Interviewer: What surface does this nanobody cover on its target, the octanoyltransferase LipM from Mariniblastus fucicola?

The target sequence is: MAIDQAILESTVASGRTTLRFYGWSPATLSLGYFQKVADRQSHSPSESCPIVRRASGGGAIVHDDELTYSLCVATKGSIAKANAGLYDLVHNAILAALSEQGIAAELYEAAPDQEVKASKADPFLCFERRAVGDIILDGAKVGGSAQRRLKNALIQHGSLLLSRSRFAPELPGLKELSGKPIDESRLIESISAKVADAMQVKFVIGELSTDELNRAAEVESERFGSESWLNKK

The starting nanobody is: DVQLVESGGGVVQPGGSLRLSCVASGYTGSFYIMGWYRQAPGKEREKVAHINSRGQTYYADSAKGRFTISRDESKNTVYLQMNSLRPEDTAAYYCRAIGSRNLRSYWGQGTLVTVSS

Predicted complex (target, then binder):
Amino acid sequence: MAIDQAILESTVASGRTTLRFYGWSPATLSLGYFQKVADRQSHSPSESCPIVRRASGGGAIVHDDELTYSLCVATKGSIAKANAGLYDLVHNAILAALSEQGIAAELYEAAPDQEVKASKADPFLCFERRAVGDIILDGAKVGGSAQRRLKNALIQHGSLLLSRSRFAPELPGLKELSGKPIDESRLIESISAKVADAMQVKFVIGELSTDELNRAAEVESERFGSESWLNKK
Amino acid sequence: DVQLVESGGGVVQPGGSLRLSCVASGYTGSFYIMGWYRQAPGKEREKVAHINSRGQTYYADSAKGRFTISRDESKNTVYLQMNSLRPEDTAAYYCRAIGSRNLRSYWGQGTLVTVSS
Repeated sequence: MAIDQAILESTVASGRTTLRFYGWSPATLSLGYFQKVADRQSHSPSESCPIVRRASGGGAIVHDDELTYSLCVATKGSIAKANAGLYDLVHNAILAALSEQGIAAELYEAAPDQEVKASKADPFLCFERRAVGDIILDGAKVGGSAQRRLKNALIQHGSLLLSRSRFAPELPGLKELSGKPIDESRLIESISAKVADAMQVKFVIGELSTDELNRAAEVESERFGSESWLNKK
Repeated sequence: DVQLVESGGGVVQPGGSLRLSCVASGYTGSFYIMGWYRQAPGKEREKVAHINSRGQTYYADSAKGRFTISRDESKNTVYLQMNSLRPEDTAAYYCRAIGSRNLRSYWGQGTLVTVSS
């Protein structure tokens, strides 16, 4: 998270597009920005996980055997259109890449006659929630994303569940639902190529700058790693 | 503007066959995925079948062995051959495609299939 914040801040200045893929070690529980820390007590399987708070909203995520991504882009004023376009762009790239490995996922489409009542409580876990465009396989959510802005830059980040975590045993991943092995490196290559084509860019393999590394360490120490940030809610 | 137009729906007796067609117009590239969804009254829309740009196919369990998806790349057309139709196949059938050059989803307006005696 600290690295994503540093890249987002760098994107404000540079206008550069950055796509990252990463995993988590150890398995970690991330809370959405507005979730209360005490709410974790409703989910005992993740009780032993380290806990962090995201700057983006949504439900809690148990990060374990997953593919996590972040895409930072500069925006030029049509922010609502950019947000919607980017969500579909990445999720359709994931669908197409999964199809190449014989996995037929789909995007969640809300039924026209269903209405979400404001008074209903959402599940604690993000992957037990549904939003239009979430990635579904055999009726289970296996992928979801969230967006956040900083000035003229946008970050979209999300998770694709590769397999079931012992810290979230109610959530199946791609392996359980498809019965197929996942070639993660081919998945990353395919998603990257498809996103690059649709955005009319070329991705090159890059490293974080020294300034980005130093800023990530600052943000980790002063924000995402701090007790005051975690306990904001 | 990209349009997906379905045709071939209609009324058929149980055990009968229908062939659905979906023609994509207004798009100059190919599609990563073309497929068929259906929605019966009071139910959520569900995937029936898809075919990707490499010719790999997927079928929902309810369609396996009875339905065959195919595509004609030269006409940007996808077909669903439906055999051994049952009353529970009664639904509106929708075509969907994901564009290879823009990663956008496109939907047709639907064609109605009714299986009744």

Designer: It covers a helical face, including the target's N92, A96, S99, E100 and K194, and the adjoining loop and strand around A104 and E106. Numbering is sequential along each chain, with no antibody scheme. All structures and binding outcomes here are predictions, with no measurements behind them.

Interviewer: I'm curious whether I98G with R104Q, both in CDR3, leaves the target bound more firmly.

Designer: No, far less firmly, the prediction says. In the parent, meaning the best design so far, I98 rests against the target's N92 and L95, while R104 only grazes N92. The candidate has no reliable pose. Lost packing may be why, but the two replacements can't be separated.

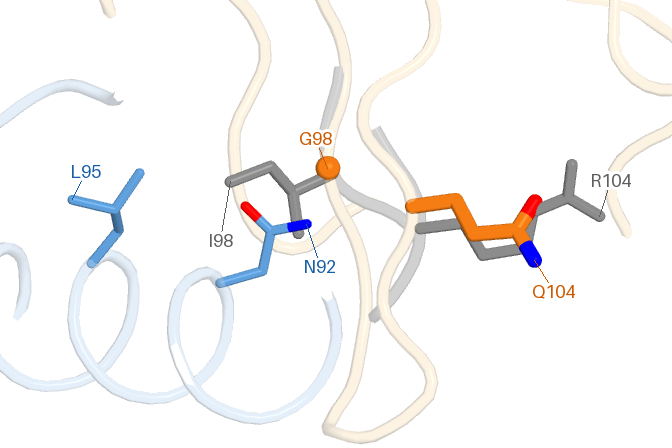
I98G and R104Q are overlaid on the parent's pose near target N92 and L95, with old side chains gray, new ones orange and target residues blue. Only one of the repeated predictions is pictured each time, with dashes for its possible hydrogen bonds; some don't hold up in repeat predictions, and the text doesn't count them.

Interviewer: What does I33Y, in CDR1, do to the strength of the complex?

Designer: It is predicted to weaken it greatly. I33 sits against the target's S99, and with tyrosine no convincing arrangement emerges. The ring may be too large for the space.

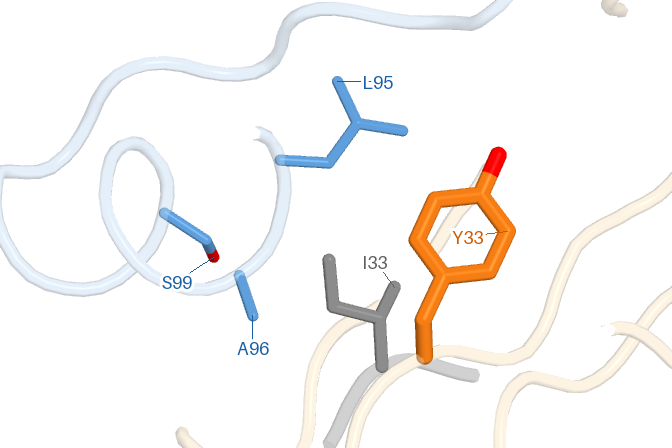
I33Y is shown with target L95, A96 and S99.

Interviewer: Does I98L strengthen the nanobody's hold?

Designer: Yes, predicted binding strengthens, and this candidate becomes the parent. Leucine keeps the contact with target N92 but loses L95, while the binder's framework Y37 gains contact with target E106. Its different branching may let the nanobody settle more favorably.

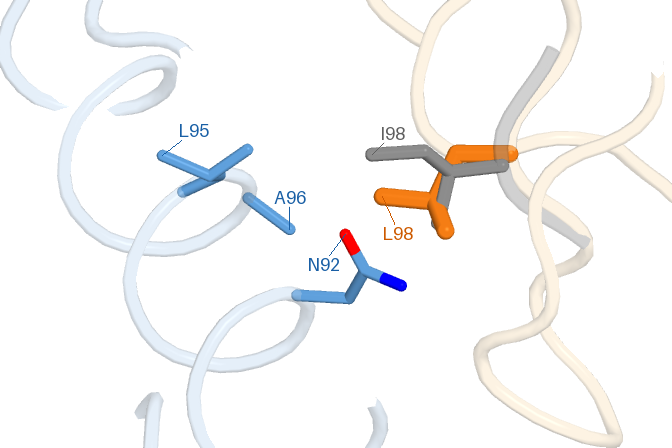
I98L is shown with target N92, L95 and A96.

Interviewer: Does L98S reduce affinity?

Designer: Yes, computed affinity falls sharply. Leucine lies against target N92, whereas the serine candidate finds no dependable placement. A small polar side chain probably can't supply that packing.

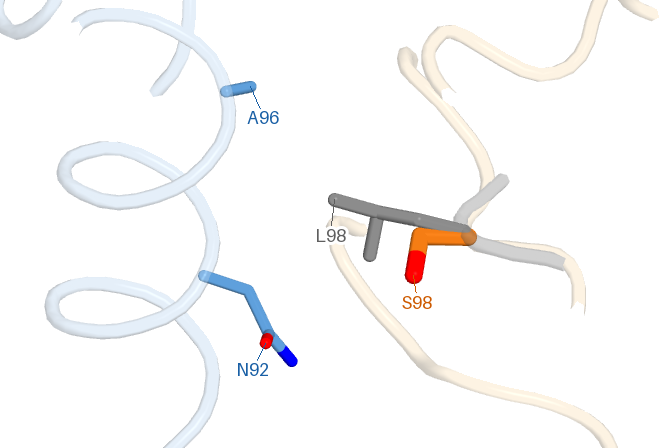
L98S is overlaid on the parent's pose beside target N92 and A96.

Interviewer: With R54K in CDR2 and S105L in CDR3, would you call the result a stronger or weaker binder?

Designer: Stronger, as modelled, and both replacements carry forward. Lysine, like arginine, lies against target E100 near the positively charged target R186. Leucine packs against target N92, which the parent's serine only brushes. Elsewhere, the binder's Y37 gains a hydrogen bond to target E106, its Q56 meets target E100, and its R96 switches salt bridges from target E109 to E106. Its H50 loses a hydrogen bond to target S99. The added packing may help, but neither replacement can take sole credit.

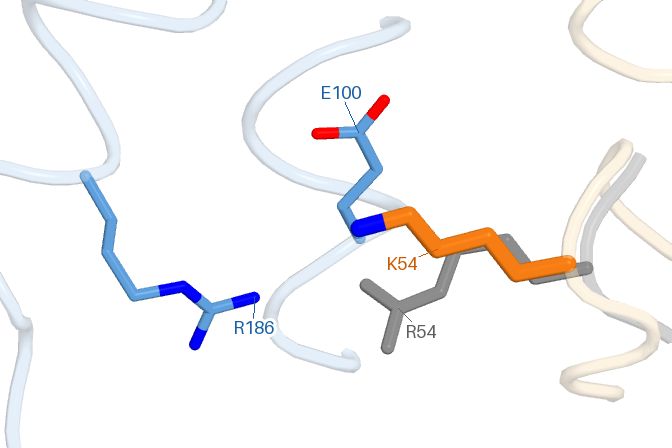
R54K is shown with target E100 and R186.

Interviewer: True or false: I33S would boost affinity.

Designer: False; expected affinity drops steeply. Isoleucine contacts target S99, while serine leaves the pose uncertain. Since tyrosine also fares badly, this position seems to need a medium-sized hydrophobic side chain.

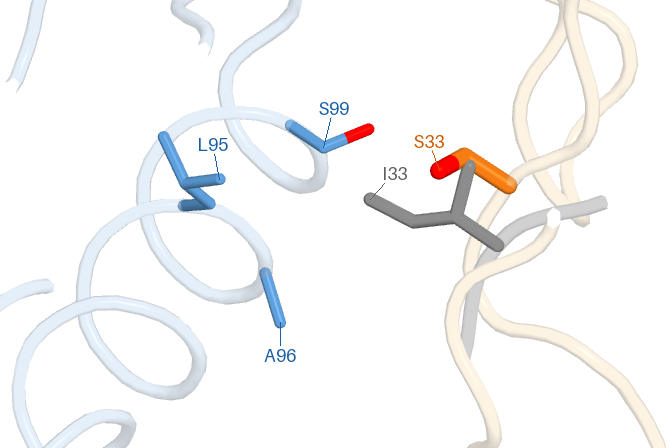
I33S is shown with target L95, A96 and S99.

Interviewer: I'd welcome your view on whether L98E holds the target more firmly than the parent does.

Designer: No, much less firmly, by prediction. Leucine's fit against target N92 gives way to an unresolved pose. Glutamate may bring a charge into a spot where shedding water is costly.

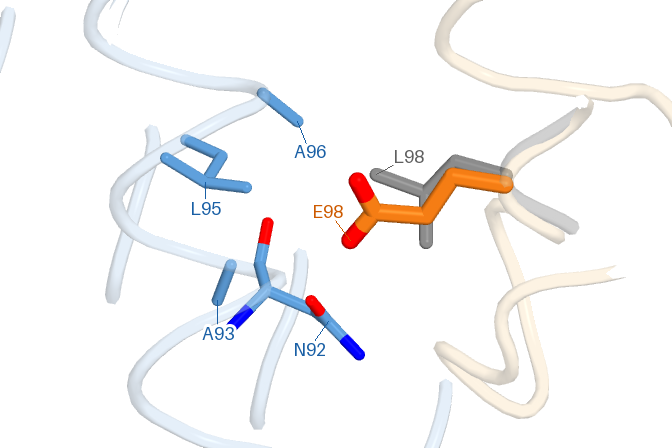
L98E is overlaid on the parent's pose beside target N92, A93, L95 and A96.

Interviewer: What does L98N do to the strength of the complex?

Designer: It weakens the modelled complex severely. No trustworthy pose replaces the one with leucine against target N92. Asparagine is neutral and roughly leucine's size, which suggests that polarity itself is unwelcome here.

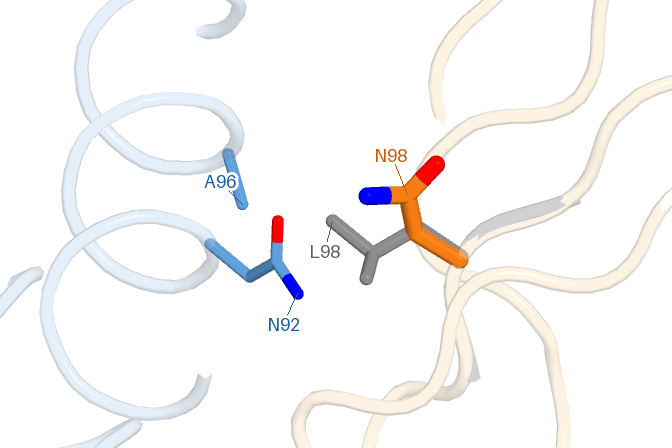
L98N is overlaid on the parent's pose beside target N92 and A96.

Interviewer: Does Y32L in CDR1, together with L98W, strengthen the hold?

Designer: No, predicted binding gets far weaker. In the parent, Y32 lies against target A96 and K194, and L98 against target N92. The candidate can't be placed with confidence. Losing tyrosine's broad ring, crowding by tryptophan, or both could be responsible.

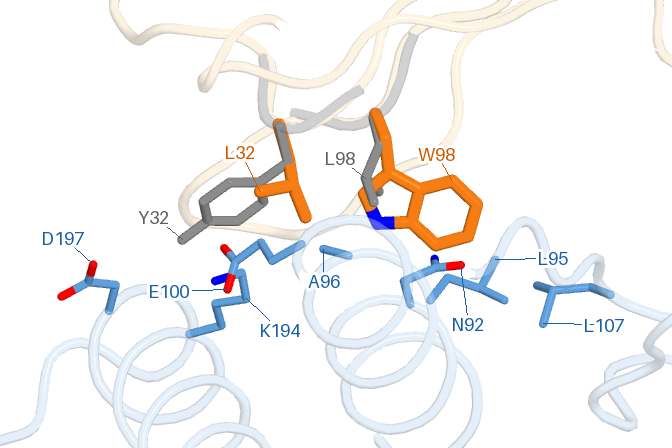
Y32L and L98W are overlaid on the parent's pose among target residues including N92, L95, A96 and K194.

Interviewer: Does K54R, with R101S in CDR3, reduce affinity?

Designer: Yes, it reduces computed affinity, so the parent stays. Arginine at 54 makes a salt bridge with target E100, still near target R186, but the binder's Q56 loses its packing against E100 and its hydrogen bond to that residue's backbone. Position 101 only skims target D197 and A198 either way. The Q56 losses may matter, though either replacement could be the cause.

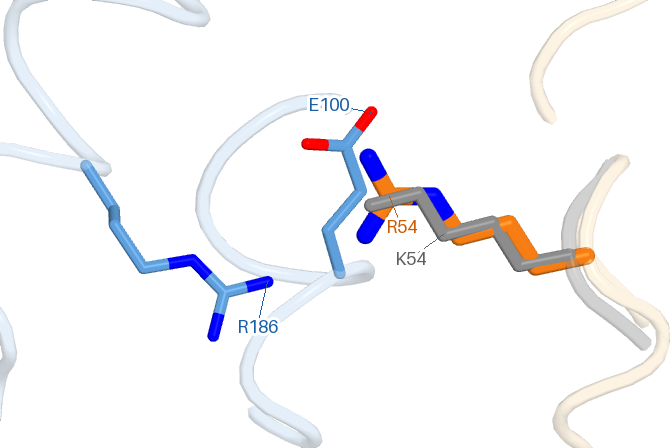
K54R is shown with target E100 and R186.

Interviewer: Would N102D, in CDR3, make a stronger or weaker binder?

Designer: A stronger one in the prediction, and it becomes the parent. Asparagine and aspartate both make only glancing contact with target A198. The replacement adds a negative charge, but the contacts don't explain the gain.

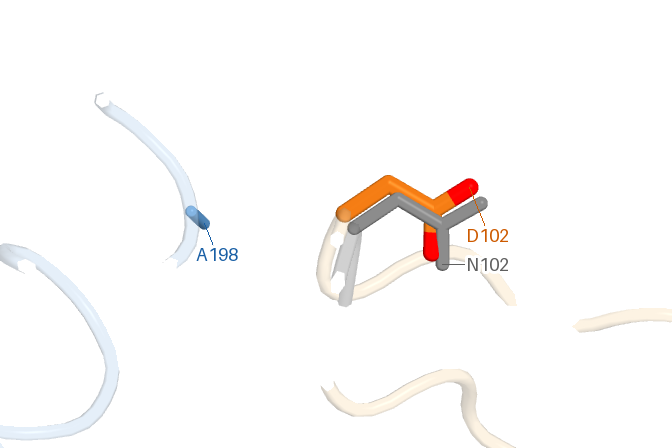
N102D is shown with target A198.

Interviewer: True or false: Y58V, in CDR2, would boost affinity.

Designer: False; predicted affinity goes down. Valine still meets target A104, as tyrosine does, but the binder's K54 loses its packing against target E100. The larger ring may help position CDR2.

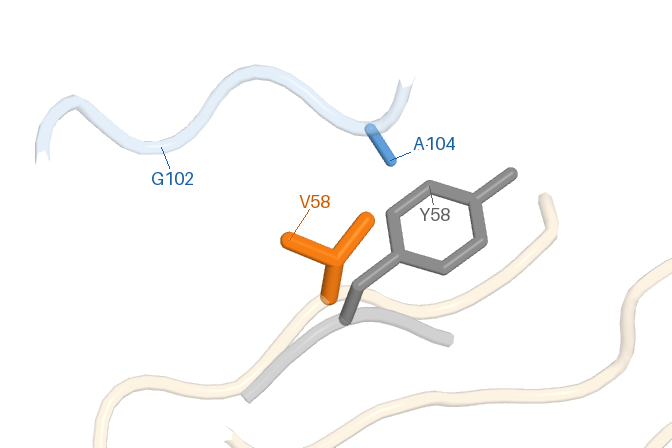
Y58V is shown with target G102 and A104.

Interviewer: I wonder whether N52G in CDR2, with L98V, leaves the target bound more firmly.

Designer: No, it is expected to be bound far less firmly. N52 hydrogen-bonds to both the side chain and backbone of target S99, which glycine scarcely reaches. Valine only grazes target N92, where leucine packs. The binder's K54 is no longer close to target R186, but any relief from repulsion seems outweighed. How much each replacement costs is unclear.

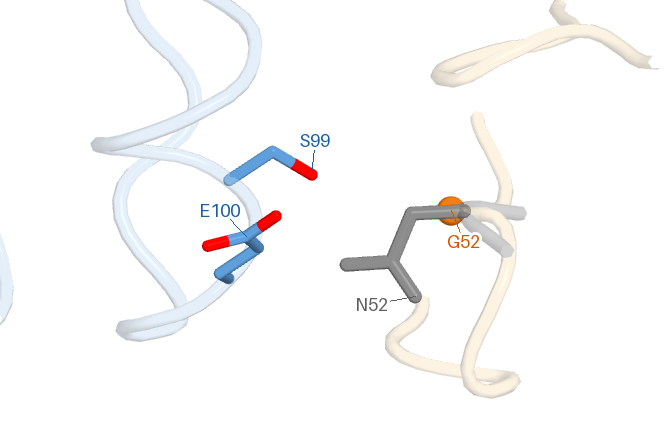
N52G is shown with target S99 and E100.

Interviewer: What does K54Y do to the strength of the complex?

Designer: Nothing notable is predicted, so lysine stays. Tyrosine still rests against target E100, giving up both the salt bridge there and the like-charge pairing with target R186. Those effects may roughly cancel.

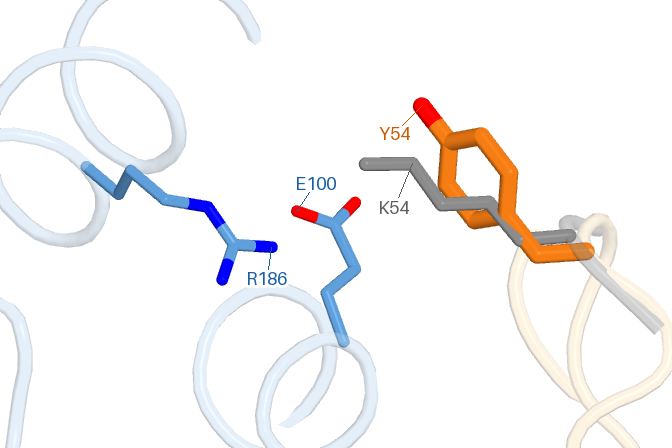
K54Y is shown with target E100 and R186.

Interviewer: Which design comes out best overall?

Designer: The one carrying R54K, I98L, N102D and S105L. It is predicted to bind far better than the starting nanobody, with a confidently modelled interface.

Its sequence is: DVQLVESGGGVVQPGGSLRLSCVASGYTGSFYIMGWYRQAPGKEREKVAHINSKGQTYYADSAKGRFTISRDESKNTVYLQMNSLRPEDTAAYYCRALGSRDLRLYWGQGTLVTVSS

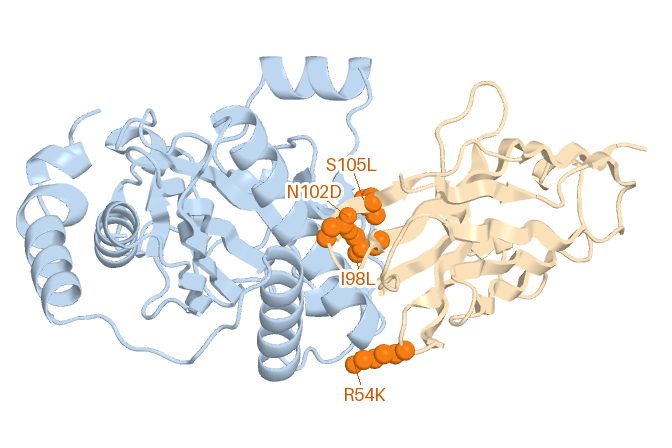
The whole final complex is shown with the target pale blue, the binder pale orange and side chains that differ from the start as orange spheres.

Interviewer: What does this target want from a binder?

Designer: The predictions favor medium-sized hydrophobic side chains against its helical face. The binder's L98, L103 and L105 gather around target N92, with L103 also reaching target L89, A93, K194 and A198, and the binder's I33 covers target S99. Polar target residues, then, can still offer good packing surfaces.

Around that core, the favored design keeps Y32 and Y58 for packing and N52 for hydrogen bonds, though only Y58 is varied alone. Its Y37, K47 and R96 engage target E106, and its R45 pairs with target E109. Binder position 54, near opposite charges, accepts lysine or tyrosine, and 102 prefers aspartate to asparagine.

The predictions argue against polar or charged side chains at binder position 98, against serine or tyrosine at 33, and against shrinking Y58 to valine.